# Editing an antibody against an Acinetobacter DUF6036 protein

The target is a DUF6036 domain-containing protein from Acinetobacter, possibly just one domain of it: MTIYSNSPITIAILKLFQELENYILKNHKNLPHGAVKAFIFGGCAFHIHTNARGSNDIDAEIQAIQQLKKHDIVLFLENNDVEYLDDNNLETNLEFDRSFNTSLASVDPDYPERAIPLVANSIVEVYLVSGLDLAISKLARLSDRDIEDIKELYLNGKFSLEAFKKSANNAEMYYATPEQLHSNIQYIVSILSELRG

The starting binder is an antibody Fv: VH: EVQLVESGGGLVQPGGSLRLSCEASEITLSEGYSNWVRQAPGKGLEWVSIISPVGFTYYADSVKGRFTISRDNSKNTMYLQMNSLRAEDTAVYYCARGDQKGFLEFWGQGTLVTVSS VL: QSVLTQPPSVSAAPGQKVTISCSGSSSNIGRKLVSWYQQLPGTAPKLLIYDNDKRASGIPDRFSGSKSGTSATLGITGLQTGDEADYYCGTRERGLRGVVFGGGTKLTVL

Predicted complex (target, then binder):
């Protein structure tokens, strides 16, 4: 499964989390590997999967061991944005967005099992959510952009329709308003069924 | 002791040009975020421009396309090239050094720019 | 009309306490770190407070900073006549690099 791990956006994401690791190591000792795990969703994840459009926001689920305060990690990430040149050679920056939260998104709780390691065996580990789990995460909002993203992930072979149905059902079971998500799932399944070719 | 010293201010007519300089000592400009901040007479502080350690440049909307920030690392000096000057550009111009979090730790004394016919 | 709103002036007697407010939004004060600057008459601004509540080097502990939600506050206790100055809050706006300043507050010590 092809990912674009050497793009300017991907390099900028990894630089931010390396800076986070450096910050954590200055303030804490004897931390295990994976003391912090970041799971990348949203436009950055879409770019890494498809090499399509960029994003100015890093949407990530942050998990941390009890010895670390998640609030301090989020504060660091939001105040240490990373500069990079985009695909048009224009100066821009990438910022962490604390408003993303898997508790408020549509997610299959098993998403970590399918995640792709971008940085492993370190204090701060960084993962890309699978194309399947990225598609599921877009079901709650389901904007026009989200619909096009799900279609592009499907056409790029990132998930099968059968895997989508299974994981969407898991996400529905854990979502706060399952009835709303159910309608969005049925709509997307109908669209993806028509793209078979 | 860290010092930032502005120079190049003066009287200029509308439509004219002026170049400001900020020379730093006891601090390396390329290791942080160098800023121009201006203050019109009797008014508050207004951020004007910033140059990052890697050389990325950013501008307030009020000066975009007219002002250009630059840095000469061999001289530890930054510059503000001001073109198409207007009366509302009249201000004391400060150079200031900070980090990416946005606070400005070190300030110069300022240099006055007056745009008047 | 500044993105960050400060009262235009405050006053108090020597030895008293004042607070100076700075009101912003969720895209600036609500997520970015706040700094405070003192500008004595005829001088350049000087950093007082950074990272919401940390005093810059050489700043006495009668100056304090705090933040709650989308508002920040500078506190000054034990007022002295030498504290008479203009005070500015500053922060970043999400998606922007430069500092956004409040409109400034003139402190008069009566």
């Amino acid at each position: 499964m092809t990912i674009y791990s050497n793009s300017p956006i991907t390099i900028a994401i990894l630089k931010l989390f390396q800076e986070l690791e450096n910050y954590i190591l200055k303030n804490h000792k004897n931390l295990p590997h994976g003391a912090v795990k970041a799971f990348i969703f949203g436009g950055c994840a879409f770019h890494i999967h498809t090499n399509a459009r960029g994003s100015n926001d890093i949407d990530a689920e942050i998990q941390a061991i009890q010895q670390l305060k998640k609030h301090d990690i989020v504060l660091f990430l939001e105040n240490n944005d990373v500069e990079y040149l985009d695909d048009n050679n224009l100066e821009t920056n990438l910022e962490f967005d604390r408003s993303f939260n898997t508790s408020l998104a549509s997610v299959d709780p098993d998403y970590p099992e399918r995640a792709i390691p971008l940085v492993a065996n370190s204090i701060v580990e960084v993962y890309l959510v699978s194309g399947l789990d990225l598609a599921i995460s877009k079901l709650a909002r389901l904007s026009d952009r989200d619909i096009e993203d799900i279609k592009e992930l499907y056409l790029n072979g990132k998930f099968s329709l059968e895997a989508f149905k299974k994981s969407a059902n898991n996400a529905e079971m854990y979502y706060a308003t399952p009835e709303q998500l159910h309608s969005n799932i049925q709509y997307i399944v109908s669209i993806l069924s028509e793209l078979r070719g | 002791e860290v010092q930032l010293v502005e120079s190049g201010g003066g009287l200029v007519q509308p439509g004219g040009s002026l170049r400001l300089s900020c020379e730093a000592s006891e601090i390396t400009l390329s290791e942080g975020y160098s800023n121009w901040v201006r203050q019109a007479p009797g008014k508050g502080l207004e951020w004007v421009s910033i140059i990052s350690p890697v050389g990325f440049t950013y501008y307030a909307d009020s000066v975009k396309g007219r002002f250009t920030i630059s840095r000469d690392n061999s001289k530890n000096t930054m510059y503000l090239q001001m073109n198409s000057l207007r009366a509302e550009d009249t201000a004391v111009y400060y150079c200031a050094r900070g980090d990416q979090k946005g606070f400005l730790e070190f300030w110069g004394q300022g240099t006055l720019v007056t745009v008047s016919s | 009309q500044s993105v960050l709103t400060q009262p235009p002036s405050v006053s108090a007697a020597p030895g008293q306490k004042v607070t100076i407010s700075c009101s912003g939004s969720s895209s600036n004060i609500g997520r970015k770190l706040v700094s405070w600057y003192q500008q004595l008459p005829g001088t350049a601004p000087k950093l007082l407070i950074y990272d919401n509540d940390k005093r810059a080097s050489g700043i006495p502990d009668r100056f304090s900073g705090s933040k709650s939600g989308t508002s920040a506050t500078l506190g000054i206790t034990g007022l002295q006549t030498g504290d008479e100055a203009d005070y500015y809050c500053g922060t970043r706006e999400r998606g922007l690099r430069g500092v956004v300043f409040g409109g400034g507050t003139k402190l008069t010590v009566l």

The site spans a helix (Leu75, Glu78, Asn79), strands (Glu83 to Leu85, Glu91 to Asn93) and loops rich in acidic residues (Asp57, Asp81, Glu95, Asp97). Heavy-chain CDR-H2 lies against the strands, while light-chain CDR-L1 and CDR-L3 meet the helix and loops.

All structures and binding effects here are computed, not measured. Numbering is sequential along each chain, and residues without a chain label are the target's. Each variant is compared with the parent sequence, the best design so far.

## Variant 1

Problem: What does heavy-chain V54N, in CDR-H2, do to predicted binding?

Solution: It is improved, and the edit is kept. Heavy-chain valine only grazes the target's Glu83, whereas asparagine hydrogen-bonds to it. An amide probably suits this carboxylate better than a hydrocarbon does. The gain comes despite light-chain Arg92 losing its salt bridge to Glu95 and light-chain Arg31 nearing the like-charged Arg98.

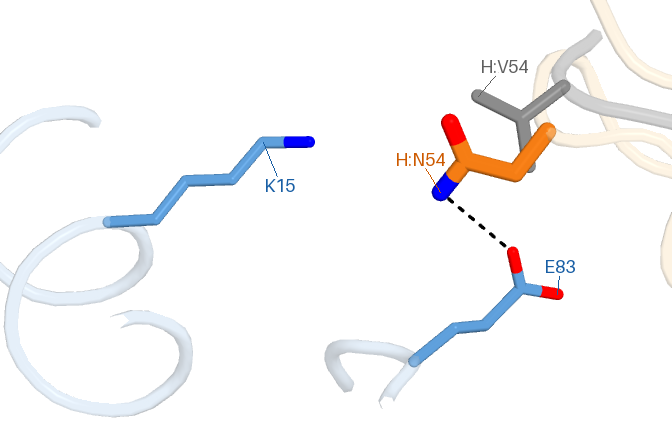
Heavy-chain V54N with target Lys15 and Glu83; the old side chain is gray, the new one orange and target residues blue. Here and below, any dashes link polar atoms that lie close in one sampled model; the text goes by what most predictions agree on, which may be fewer bonds.

## Variant 2

Problem: How does light-chain G30E, in CDR-L1, fare?

Solution: It scores far below the parent sequence and is dropped. Light-chain Gly30 makes a backbone hydrogen bond to Arg98. Glutamate might seem a natural partner for that arginine, but the variant has no reliable modelled pose, so the cause is unclear.

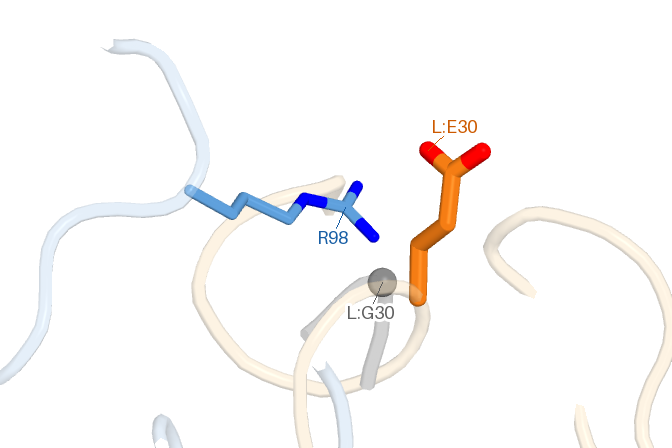
Light-chain G30E laid onto the earlier design's pose, with target Arg98.

## Variant 3

Problem: What follows from pairing heavy-chain T57H in CDR-H2 with light-chain L33Y in CDR-L1?

Solution: The pair is predicted to be beneficial, and both edits carry forward. Heavy-chain His57 keeps threonine's backbone hydrogen bond to Glu91 and adds another through its side chain. Light-chain Tyr33 rests against Leu75 and Asn79 and bonds to Asn79 through its backbone, as leucine does. Either edit could be responsible.

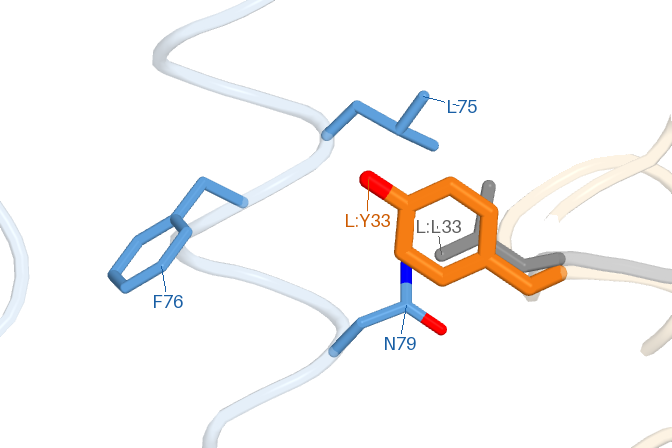
Light-chain L33Y with target Leu75, Phe76 and Asn79.

## Variant 4

Problem: What happens when heavy-chain H57N replaces that histidine?

Solution: Predicted binding is reduced, so histidine stays. Asparagine retains the backbone hydrogen bond to Glu91 but not the side-chain one. This suggests that the second bond matters, and that being polar is not enough without the reach or geometry to make it.

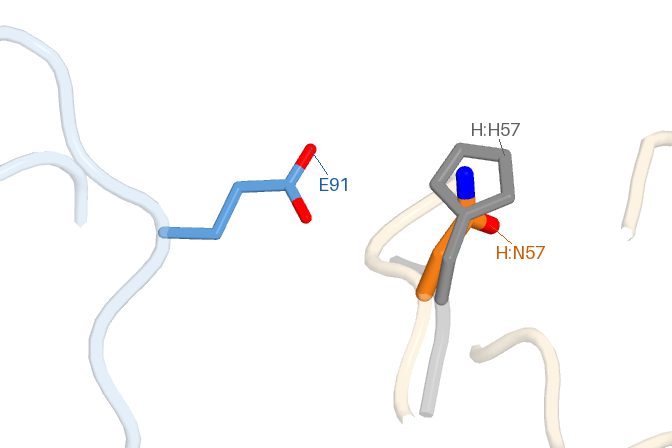
Heavy-chain H57N with target Glu91.

## Variant 5

Problem: Where does heavy-chain S52I, in CDR-H2, leave the design?

Solution: Far below the parent sequence, which is retained. Serine's hydrogen bond to Glu83 gives way to nonpolar contact. Heavy-chain neighbors also lose interactions: Phe56 its packing on Tyr84, His57 its side-chain bond to Glu91, and Tyr58 its bond to Glu83. The branched isoleucine probably disturbs the loop's fit, and a new bond from heavy-chain Gln100 to the Asp81 backbone does not compensate.

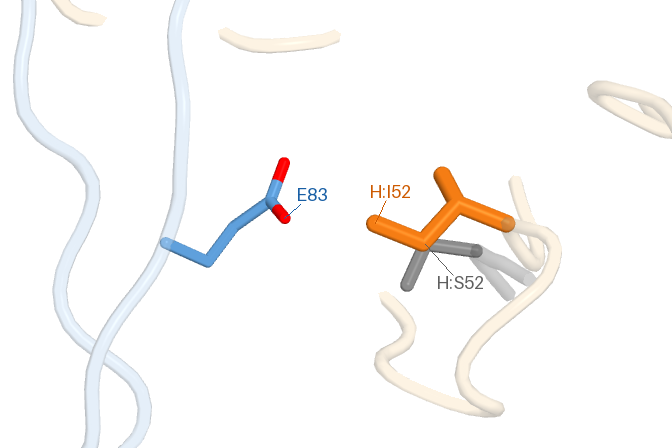
Heavy-chain S52I with target Glu83.

## Variant 6

Problem: What is the joint effect of heavy-chain N54K and Q100K (CDR-H2 and CDR-H3) and light-chain K32R and Y33L (CDR-L1)?

Solution: The set is predicted to be deleterious and is discarded. Heavy-chain Lys54 bonds to the backbone of Glu83 instead of its side chain, and heavy-chain Lys100 trades a hydrogen bond to Asn80 for a salt bridge to Glu19. Light-chain Arg32 repeats lysine's contacts with Glu78 and Glu95.

Light-chain Leu33 lacks the backbone bond to Asn79, and light-chain Arg94 loses its bond to the Phe96 backbone. No single edit can be blamed, but extra positive charge does not guarantee a gain.

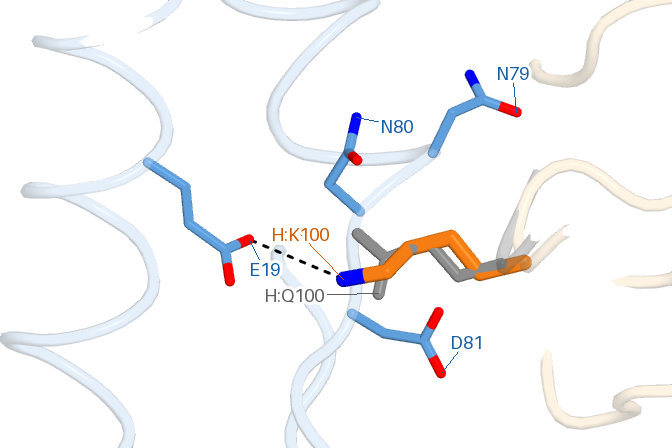
Heavy-chain Q100K with target Glu19, Asn79, Asn80 and Asp81.

## Variant 7

Problem: Does heavy-chain K101T, in CDR-H3, make a difference?

Solution: Predicted binding is essentially unchanged, and the edit is not adopted. Lysine and threonine both lean on Asn79, so this position seems to supply contact without needing a charge.

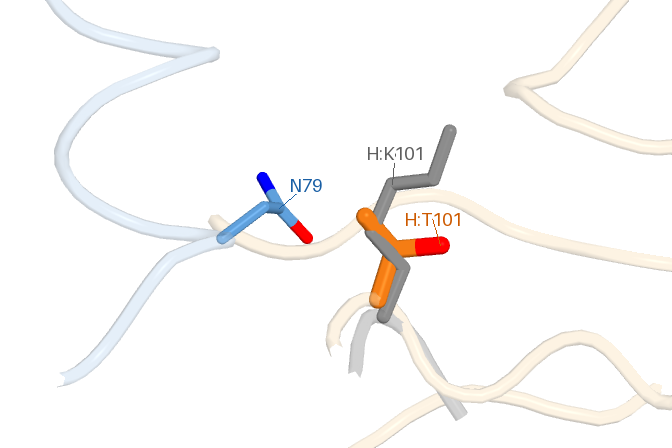
Heavy-chain K101T with target Asn79.

## Variant 8

Problem: How does heavy-chain G55P (CDR-H2) perform alongside light-chain G30E, N52D and G95R, one in each light-chain CDR?

Solution: This variant scores above the parent sequence and replaces it. Light-chain Arg95 keeps glycine's backbone bond to Glu95, adds a salt bridge to Asp57, and packs against Asn56 while bonding to its backbone. Light-chain Arg31 also gains a hydrogen bond to Ser99.

Before and after editing, heavy-chain position 55 only brushes Glu91, and light-chain positions 30 and 52 only brush Arg98 and Leu75, respectively. The new arginine is a plausible source of the gain, though it is not tested alone. The contacts do not explain why G30E is tolerated here but not in variant 2.

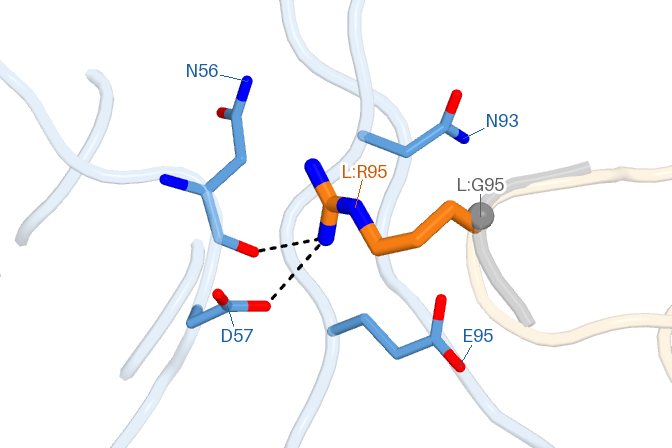
Light-chain G95R with target Asn56, Asp57, Asn93 and Glu95.

## Variant 9

Problem: What does heavy-chain N54H bring to CDR-H2?

Solution: It is predicted to be neutral, and asparagine remains. Histidine gives up the hydrogen bond to Glu83 and settles against Leu85. Heavy-chain Tyr33 now packs on Glu83, while heavy-chain Tyr58 loses a bond to Asn93. These changes appear to cancel, so a bond to Glu83 is not the only way to use this position.

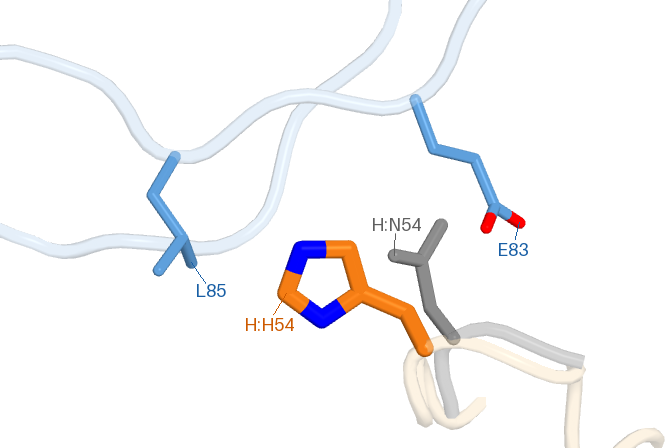
Heavy-chain N54H with target Glu83 and Leu85.

## Variant 10

Problem: What comes of combining heavy-chain N54F with light-chain R31L, in CDR-L1?

Solution: Predicted binding is sharply reduced, with no dependable pose, and neither edit is kept. In the parent sequence, heavy-chain Asn54 bonds to Glu83, and light-chain Arg31 forms salt bridges with Glu78 and Asp97 and a hydrogen bond with Ser99. Nonpolar side chains cannot make these interactions, a likely reason for the drop, though each edit's share is unknown.

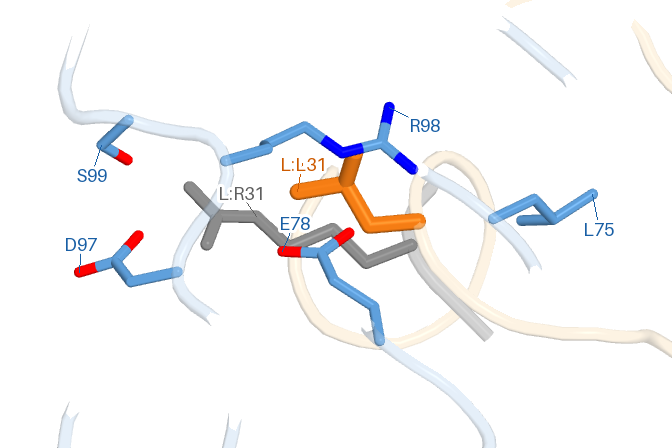
Light-chain R31L laid onto the earlier design's pose, with target Leu75, Glu78, Asp97, Arg98 and Ser99.

## Variant 11

Problem: How does CDR-L3 respond to light-chain R92H and R94N?

Solution: The variant scores far below the parent sequence and is set aside; its placement on the target is uncertain. Light-chain Arg92 normally pairs with Asp81, and light-chain Arg94 with Asp57, Glu95 and Asp97. Histidine and asparagine are shorter and largely uncharged, so together they probably leave these carboxylates poorly matched.

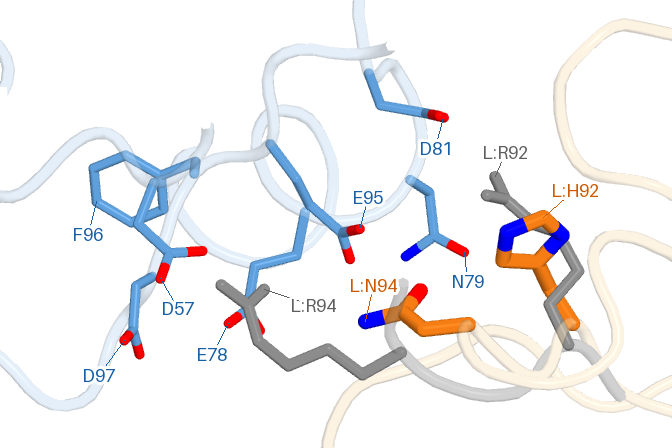
Light-chain R94N and R92H laid onto the earlier design's pose, with target Asp57, Glu78, Asn79, Asp81, Glu95, Phe96 and Asp97.

## Variant 12

Problem: What results when heavy-chain S52I is accompanied by light-chain D52N, in CDR-L2?

Solution: The combination is predicted to be strongly deleterious, so the parent sequence stands. Isoleucine again presses on Glu83 without a hydrogen bond. Heavy-chain His57 loses its side-chain bond to Glu91, and heavy-chain Tyr58 its bonds to Glu83 and Asn93. The light-chain edit removes only a glancing contact with Leu75. Given variant 5, S52I is the likelier cause.

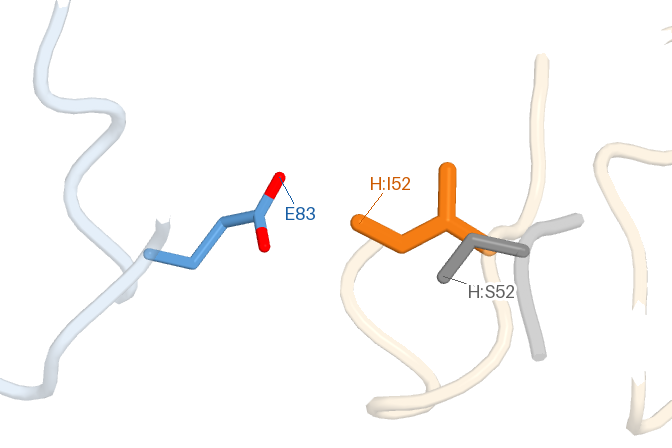
Heavy-chain S52I with target Glu83.

## Variant 13

Problem: What do heavy-chain Y33K (CDR-H1), S52I and H57N do together with light-chain R92L?

Solution: Predicted binding falls steeply, no trustworthy pose emerges, and the edits are dropped. S52I and H57N each score below their parent sequence when tried alone. Leucine also cannot replace the salt bridge from light-chain Arg92 to Asp81, while heavy-chain Tyr33 has only a marginal contact with Glu83 to lose. Their separate effects cannot be untangled.

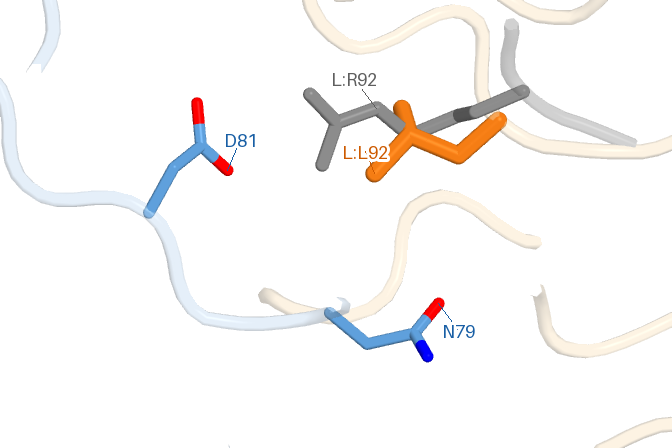
Light-chain R92L laid onto the earlier design's pose, with target Asn79 and Asp81.

## Variant 14

Problem: How do light-chain R95S and R97H, both in CDR-L3, compare with the parent sequence?

Solution: They score below it, and both arginines stay. Light-chain Ser95 retains only the backbone bond to Glu95, losing Asn56 and Asp57. Light-chain His97 exchanges a salt bridge to Asp81 for hydrogen bonds to Asp81 and Asn93, plus packing on Asn93. These new contacts apparently do not make up for what the two arginines provide.

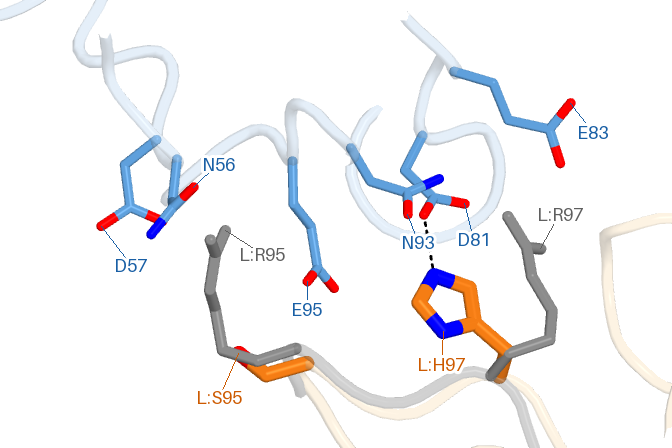
Light-chain R95S and R97H with target Asn56, Asp57, Asp81, Glu83, Asn93 and Glu95.

## Variant 15

Problem: What is the effect of heavy-chain S52Y and Q100L, in CDR-H2 and CDR-H3?

Solution: Predicted binding is greatly reduced, the pose is unreliable, and the variant is discarded. Tyrosine may be too bulky to reproduce serine's bond to Glu83, and leucine cannot supply glutamine's side-chain bond to Asn80. Either change could account for the result.

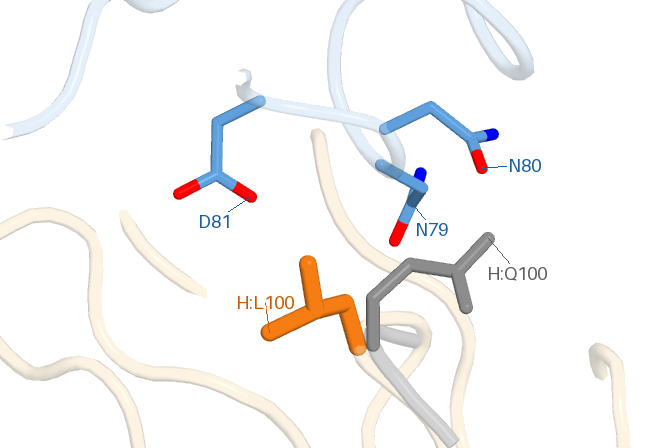
Heavy-chain Q100L laid onto the earlier design's pose, with target Asn79, Asn80 and Asp81.

## What this target wants

The best design is variant 8, which scores far above the start and has a confidently predicted interface. It carries heavy-chain V54N, G55P and T57H and light-chain G30E, L33Y, N52D and G95R.

Its sequence is: VH: EVQLVESGGGLVQPGGSLRLSCEASEITLSEGYSNWVRQAPGKGLEWVSIISPNPFHYYADSVKGRFTISRDNSKNTMYLQMNSLRAEDTAVYYCARGDQKGFLEFWGQGTLVTVSS VL: QSVLTQPPSVSAAPGQKVTISCSGSSSNIERKYVSWYQQLPGTAPKLLIYDDDKRASGIPDRFSGSKSGTSATLGITGLQTGDEADYYCGTRERRLRGVVFGGGTKLTVL

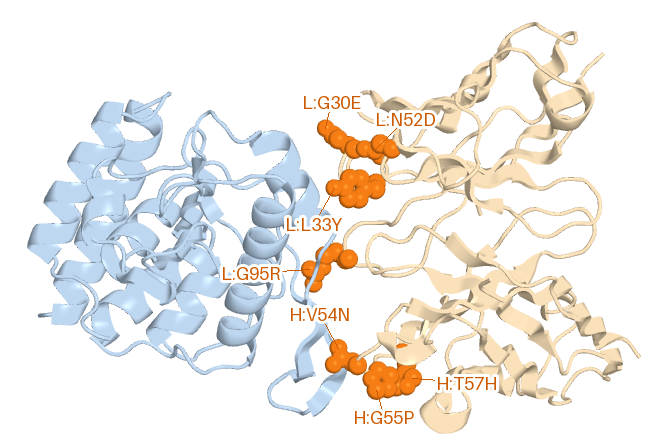
The final complex, with the target pale blue, the binder pale orange and side chains that differ from the start as orange spheres.

On the light chain, the predictions favor long, positive side chains facing the target's acidic residues: Arg31 for Glu78 and Asp97, Lys32 for Glu95, Arg92 and Arg97 for Asp81, and Arg94 and Arg95 for the patch around Asp57. Support for the arginines comes from combined edits. Light-chain Tyr33 covers Leu75 and Asn79.

On the heavy chain, they favor well-placed hydrogen-bond donors: a small Ser52 and Tyr58 at Glu83, His57 at Glu91, and Gln100 at Asn80. Asparagine or histidine serves at heavy-chain position 54, and the aromatic heavy-chain Phe56 lies across the strands.

The predictions argue against bulk at heavy-chain position 52, against replacing the light-chain arginines with shorter or nonpolar residues, and against assuming that any added positive charge will help.